An antibody against this site on an NTF2-related export protein from Pentapetalae faces a chemically mixed surface. Helices present aromatic and aliphatic side chains among aspartates, while nearby strands and loops add glutamines and further nonpolar groups. A binder has to cover nonpolar surface while replacing the hydrogen bonds that polar groups lose as water is displaced.

The target sequence is: MGLGEWGKRGRGREEMEEQVEGLGRAFVDHYYYLFDNDRSSLPSLYHSTSMLTFEGHKVQGVDEISQKLNLLPFDQCQHVISTIDSQPSSFTGGIMVFVSGSLKLPGEEHQLRFSQMFHLVPSSEGSFFVQNDIFRLNYG

The starting antibody Fv is: VH: EVQLQQSGPELVKPGASVKMSCKASGYTFTKYLMHWNKQSHGKSLEWIGYIKPSTDATGYNHKFKGKATLTVDKSSSTAYMDVRTLTSEDSAVYYCGRWSSSGLDYWGQGTTLTVSS VL: DVLMTQTPLSLPVSLGDQASISCRSSQTPLLRFLSNLLEWYLQKPGQSPKLLIYKVSNRASGVPDRFSGSGSGTDFTLKISRVEAEDLGVYYCFQGSASQSTFGGGTKLEIK

Predicted starting complex, target first:
Amino acid sequence: MGLGEWGKRGRGREEMEEQVEGLGRAFVDHYYYLFDNDRSSLPSLYHSTSMLTFEGHKVQGVDEISQKLNLLPFDQCQHVISTIDSQPSSFTGGIMVFVSGSLKLPGEEHQLRFSQMFHLVPSSEGSFFVQNDIFRLNYG
Amino acid sequence: EVQLQQSGPELVKPGASVKMSCKASGYTFTKYLMHWNKQSHGKSLEWIGYIKPSTDATGYNHKFKGKATLTVDKSSSTAYMDVRTLTSEDSAVYYCGRWSSSGLDYWGQGTTLTVSS
Amino acid sequence: DVLMTQTPLSLPVSLGDQASISCRSSQTPLLRFLSNLLEWYLQKPGQSPKLLIYKVSNRASGVPDRFSGSGSGTDFTLKISRVEAEDLGVYYCFQGSASQSTFGGGTKLEIK
């Protein structure tokens, strides 16, 4: 089930916020672990309706997203996470996750700054998938 | 052939620390994660954590944070685990394992740690 | 934290029998992202564990086709179609993640 049943009382809101923050942090840990160490497994987090925008270039569906992610020139990269913000998405029963940090490449002197937004939604079987994904390098 | 050769048995006193090794050969050390696992006598496996040799990034089971420290020496293709503040509960066989997208496909032979007074 | 529960704890069989071992993960919000990274290992007496199955249903190199894995979500199964003597030992499931990787408690496959 999604998170759409939340927000009853003030006490219930605090519990929902903790669960949403915990899920967002856990998702971020898992997502970048896969990105950095097992990128071929990332497509399993997406759905046929998912959309990825990578530096303005849009792709949709698991096959196109898989192709885009696996062709990125980020071999042996390491994401270093600075901030994670998570919010419930009431209409979808899902979670919005916004990430900022830097991307470390072996042998590169400079780390690339990035921001990434995820919209996680429940599937019919109750697991979450990435419905929307927007990635930007931040220059400056 | 891929091999993970672990250091020999350790007999140590409570309160001490031990640093055990896992020397890798037969593959490019920096291409794969190295995981560490604990198995107390007659009990199940417990996951300790991993280290990424190319970047030194680590991930730990919360139960082992502050207890175990994972490091690597890329020049010798060797992974290390330092276990500190030893108690009898730390007595176990410790395994290193190479992780790829196909799981922990190669394991070391294990290092037996005995903590006794 | 994810908890992996295996059943049964001990599975006595006759050679040639079919065997079925279950692995169930605890219902935490994180687990919904981990379900596809499930692995099975066999540890024979006195030996290091050996990988059998990765990503739920893929056999590792050299693993006989009498081993099959299946499942999704929180429930996973390892089946052995015809048990042979070399299959005896303790089976572990493992669910991988950056900081929440977890082994199951083990299932001992043994002769009746």

Binder residues carry the prefix H: for the heavy chain or L: for the light chain, and target residues carry none. Numbering runs sequentially along each chain rather than following an antibody scheme. All structures and binding effects described here are computed, not measured. Each trial is compared with the parent, the best design so far, and its mutations are carried forward only if they improve on it.

## Trial 1: L:Ser99 to Thr

L:Ser99, in CDR-L3, only grazes Asp29. If it is mutated to Thr, the binder is predicted to bind equally well. The threonine makes no lasting contact with the target, so its extra methyl group probably has little to contribute.

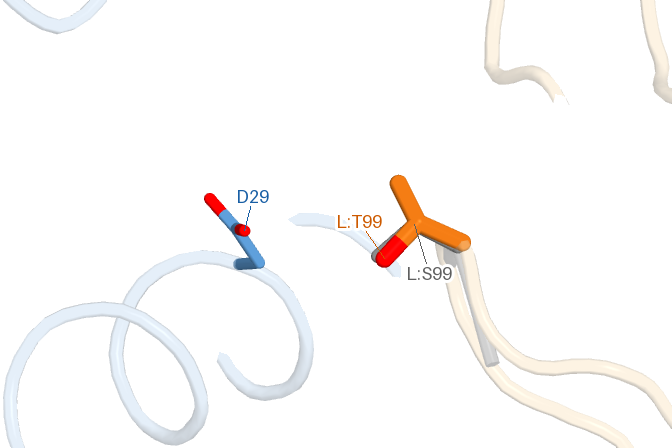
L:Ser99 to Thr beside Asp29, with the old side chain gray, the new one orange and the target residue blue. Throughout, dashed lines are the polar contacts of just the one model drawn; the text counts only contacts that most of the models share.

## Trial 2: H:Leu33 to Val

H:Leu33, in CDR-H1, rests against Tyr33 and Asn37 of the target. The computed result for Val is much weaker binding. Valine keeps the contact with Asn37 but loses Tyr33, which suggests that the shorter, β-branched side chain cannot reach the ring.

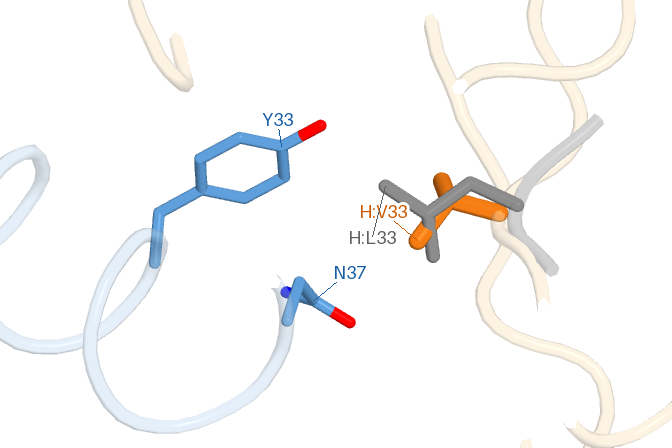
H:Leu33 to Val, with target Tyr33 and Asn37.

## Trial 3: H:Ser54 to Ile

H:Ser54, in CDR-H2, hydrogen bonds to Gln76. Predicted binding strength for the Ile variant is level with the parent. Isoleucine gives up that bond and lies against Pro106, apparently an even exchange of polar for nonpolar contact.

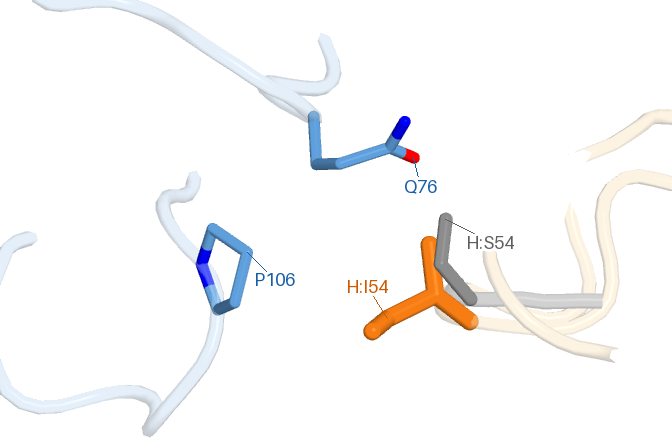
H:Ser54 to Ile, with Gln76 and Pro106.

## Trial 4: H:Ala57 to Gly

H:Ala57, also in CDR-H2, sits against Gln78. The binder carrying Gly here outperforms the parent in modelled binding and replaces it. Glycine scarcely meets Gln78, but H:Lys52 now contacts Gln76 and H:Ser101 contacts Asp38. Removing the methyl group may let the heavy chain settle more favorably.

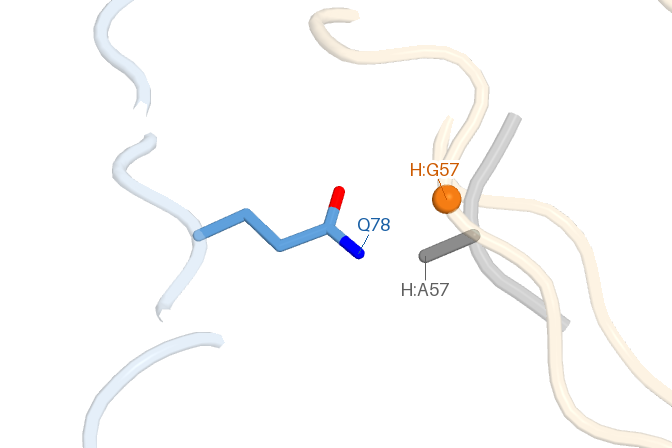
H:Ala57 to Gly, with Gln78.

## Trial 5: H:Lys52 to Pro and H:Thr55 to Ser

In CDR-H2, H:Lys52 hydrogen bonds to Asn37 and the backbones of Asp36 and Cys77, while H:Thr55 bonds to Gln78 and, through its backbone, to Lys104. With Pro and Ser in their respective places, the prediction is sharply reduced binding. The complex cannot be modelled reliably, so its contacts are unknown. Proline lacks lysine's ammonium group and could distort the loop, although the two mutations' effects cannot be separated.

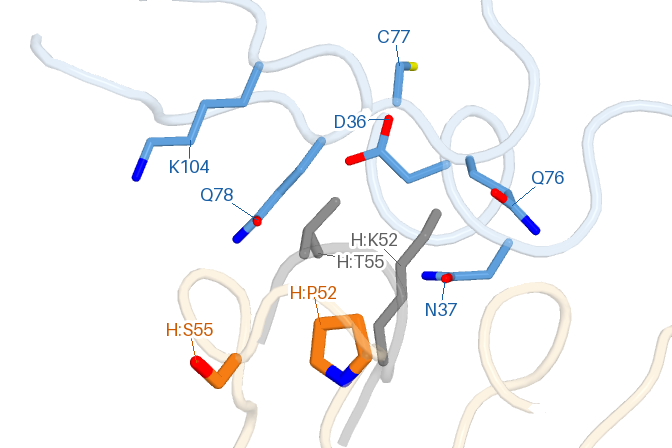
H:Lys52 to Pro and H:Thr55 to Ser, with Asp36, Asn37, Cys77, Gln78 and Lys104.

## Trial 6: L:Ser99 to Trp

In the current parent, L:Ser99 hydrogen bonds to Asp29. All told, the Trp variant is expected to bind far more weakly. No dependable binding geometry emerges. Since threonine is tolerated here, the bulk of an indole beside the target helix is a plausible cause.

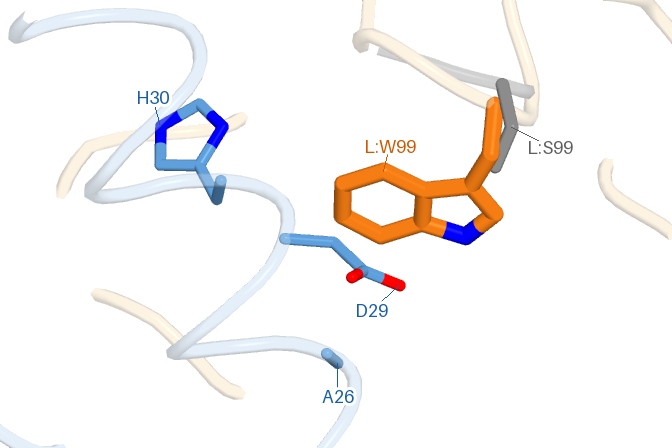
L:Ser99 to Trp, with Ala26, Asp29 and His30.

## Trial 7: H:Leu33 to Ser and L:Ser97 to Ile

H:Leu33 contacts Tyr33 and Asn37, whereas L:Ser97, in CDR-L3, only brushes Asp29 and Tyr33. If they become Ser and Ile respectively, the binder is predicted to bind much worse. H:Ser33 loses Tyr33 and hardly reaches Asn37, and L:Ile97 merely skims Asp29 and His30. The hydrogen bonds from H:Lys52 to Asn37 and H:Thr55 to Gln78 also disappear. As with valine, shortening H:Leu33 is a likely cause, though the light-chain mutation may contribute.

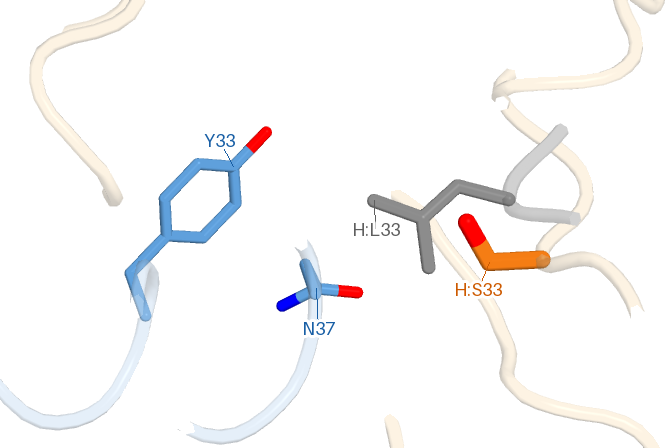
H:Leu33 to Ser, with target Tyr33 and Asn37.

## Trial 8: H:Ser54 to Ala and L:Leu34 to Pro

H:Ser54 bonds to Gln76, and L:Leu34, in CDR-L1, leans on His30. Computation gives tighter binding for the Ala and Pro pair, and both enter the parent. H:Ala54 meets Pro106, L:Pro34 meets Leu45, and H:Lys52 gains a hydrogen bond to Gln76. Proline may favor a better-fitting loop shape while the lysine compensates for the lost hydroxyl, but neither mutation can be credited alone.

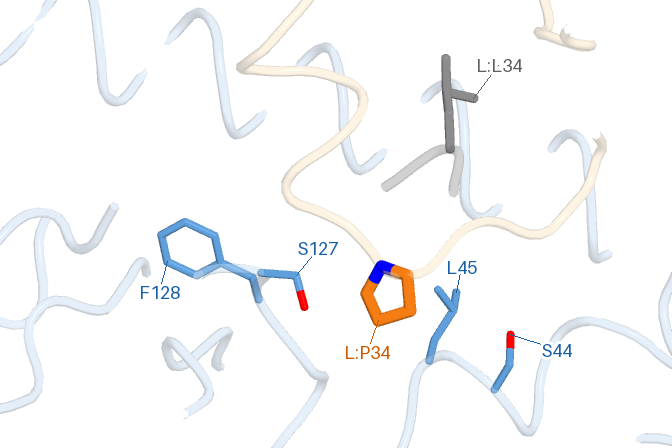
L:Leu34 to Pro, with the old binder overlaid on the new pose beside Ser44, Leu45, Ser127 and Phe128.

## Trial 9: H:Ala54 to Asp

H:Ala54 presents its methyl group to Pro106. Modelled binding strength for the Asp variant is far lower than for the parent. Aspartate leaves Pro106 and only grazes Gln76, which H:Lys52 no longer contacts. Serine, isoleucine and alanine are all accommodated, so charge is a likelier problem than size: the carboxylate may lose water without finding a partner on the target.

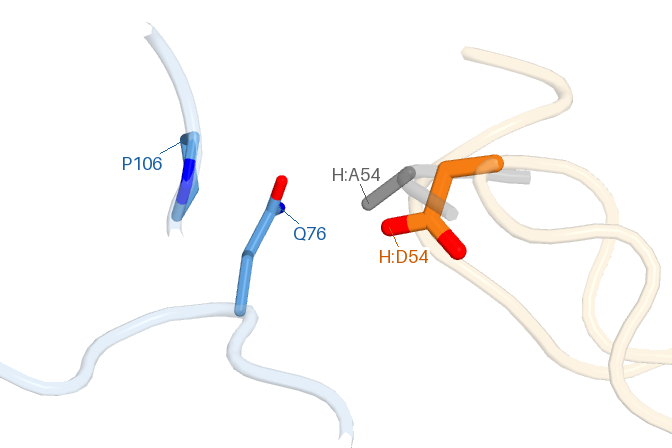
H:Ala54 to Asp, with Gln76 and Pro106.

## Trial 10: L:Phe33 to Val

L:Phe33, in CDR-L1, nestles among Ala26, Phe27, Leu120 and Phe128. The binder carrying Val here matches the parent in predicted binding. Valine holds no persistent contact, but H:Trp99 gains Tyr33, L:Leu30 gains Ala26, and the backbone of L:Ser99 bonds to Asp29. These adjustments may offset the loss of the ring.

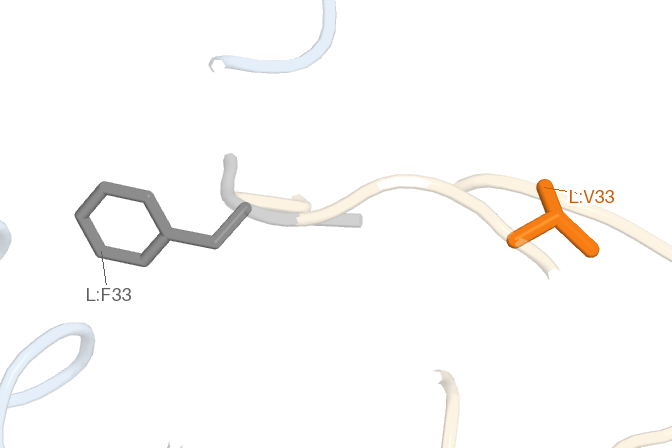
L:Phe33 to Val, with the old binder overlaid on the new pose and no target residue near enough to draw.

## Trial 11: L:Lys55 to Leu

L:Lys55, in CDR-L2, forms a salt bridge with Asp38 and hydrogen bonds to Ser40 and Ser41. The prediction for Leu is greatly reduced binding. Leucine makes only glancing contact with Asp38 and Ser41, and H:Lys52 loses its bond to Gln76. A hydrocarbon side chain presumably leaves this acidic, polar patch without a suitable partner.

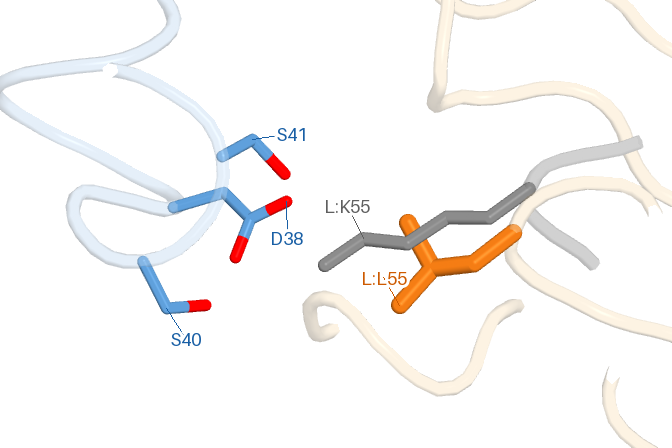
L:Lys55 to Leu, with Asp38, Ser40 and Ser41.

## Trial 12: L:Gly96 to Pro

L:Gly96, in CDR-L3, has no sustained contact with the target. Overall, the Pro variant is computed to bind more strongly, and it becomes the parent. The proline ring lies against Tyr33, which also gains a hydrogen bond with H:His35 and contact with H:Trp99. Fuller enclosure of this tyrosine probably explains the gain, perhaps helped by a stiffer loop.

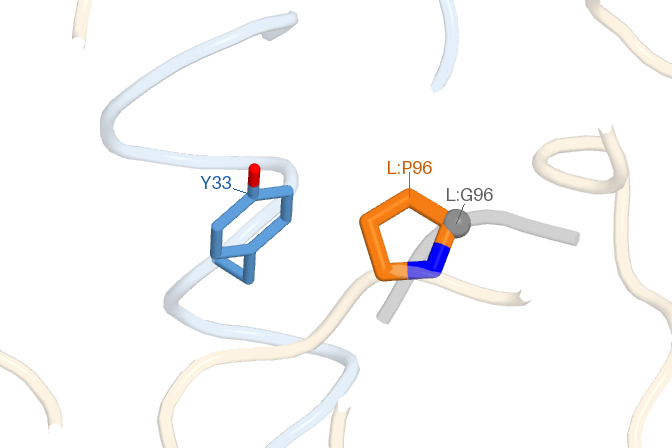
L:Gly96 to Pro, with target Tyr33.

## Trial 13: L:Ser97 to Thr and L:Gln100 to Asn

Both CDR-L3 residues touch Asp29 and hydrogen bond to it, L:Gln100 through its backbone. If they become Thr and Asn respectively, the binder is expected to bind equally well. Both bonds persist, although asparagine loses the packing contact. The retained hydroxyl and backbone groups seem sufficient for this aspartate.

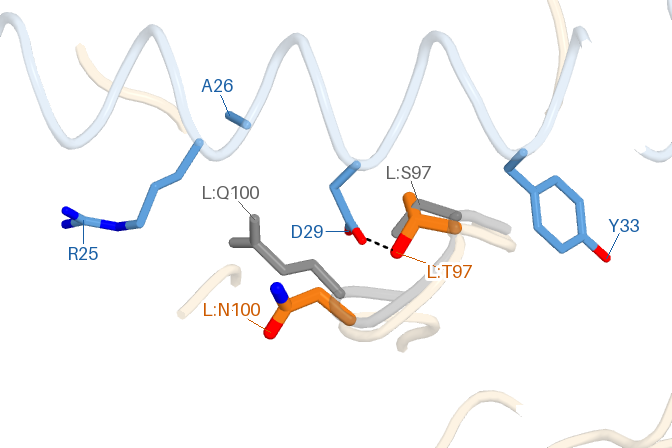
L:Ser97 to Thr and L:Gln100 to Asn, with Arg25, Ala26, Asp29 and Tyr33.

## Trial 14: L:Phe33 to Tyr

L:Phe33 now touches Leu23 as well as Ala26, Phe27, Leu120 and Phe128. Computed binding is essentially unaltered with Tyr. The new ring lies against His30 and Leu45 instead, possibly because its hydroxyl suits the nonpolar patch poorly. Together with the valine result, this suggests that other contacts can substitute for filling that patch.

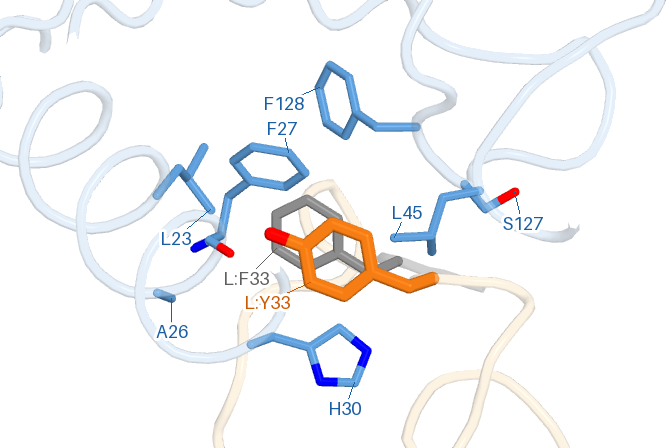
L:Phe33 to Tyr, with Leu23, Ala26, Phe27, His30, Leu45 and Phe128.

## Trial 15: H:Lys52 to Ile

H:Lys52 rests on Gln76 and bonds to Asn37 and the backbones of Asp36 and Cys77. Predicted binding strength for the Ile variant is lower than for the parent. Isoleucine contacts Gln78 but makes none of those bonds. New backbone bonds from H:Thr58 to Gln78 and L:Ser35 to His30 apparently do not make up for the missing ammonium group.

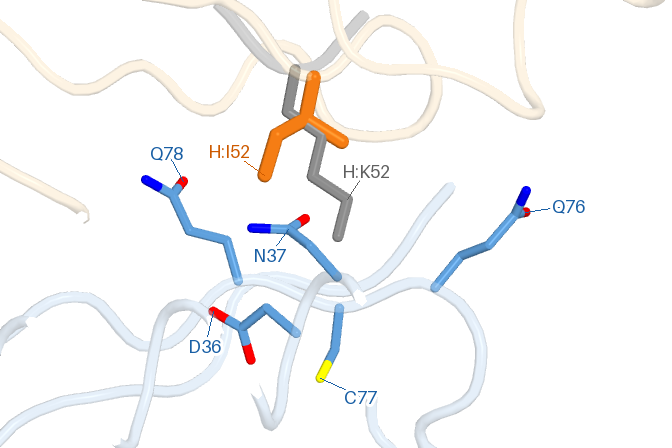
H:Lys52 to Ile, with Asp36, Asn37, Gln76, Cys77 and Gln78.

## The resulting design and its interface

The best design overall combines H:Ser54 to Ala, H:Ala57 to Gly, L:Leu34 to Pro and L:Gly96 to Pro. It is predicted to bind far better than the starting Fv, and its interface is modelled with confidence.

Its sequence is: VH: EVQLQQSGPELVKPGASVKMSCKASGYTFTKYLMHWNKQSHGKSLEWIGYIKPATDGTGYNHKFKGKATLTVDKSSSTAYMDVRTLTSEDSAVYYCGRWSSSGLDYWGQGTTLTVSS VL: DVLMTQTPLSLPVSLGDQASISCRSSQTPLLRFPSNLLEWYLQKPGQSPKLLIYKVSNRASGVPDRFSGSGSGTDFTLKISRVEAEDLGVYYCFQPSASQSTFGGGTKLEIK

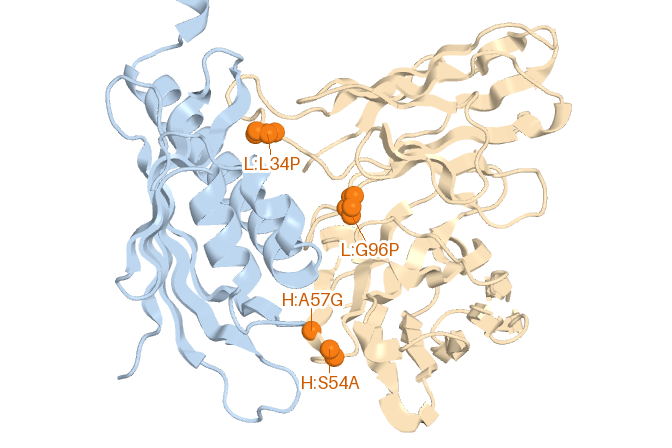
The whole final complex, with the target pale blue, the binder pale orange and side chains that differ from the start as orange spheres.

The predictions favor a binder that surrounds the target's Tyr33 and supplies cationic hydrogen-bond donors to the polar groups nearby. Around the tyrosine, this means a nonpolar side chain with the reach of H:Leu33, together with L:Pro96, supported by H:His35, H:Tyr50 and H:Trp99. The preferred donors are H:Lys52, for Asn37 and the backbones of Asp36 and Cys77, and L:Lys55, for Asp38 and Ser41. Asp29 is served by small hydroxyl-bearing residues and backbone groups in CDR-L3.

Elsewhere the predictions favor H:Gly57 and, as a pair, H:Ala54 and L:Pro34, while L:Phe33 accepts Val or Tyr despite its extensive packing. They argue against shortening H:Leu33, replacing either lysine with a nonpolar residue, putting a negative charge in place of H:Ala54, or introducing a bulky ring at L:Ser99.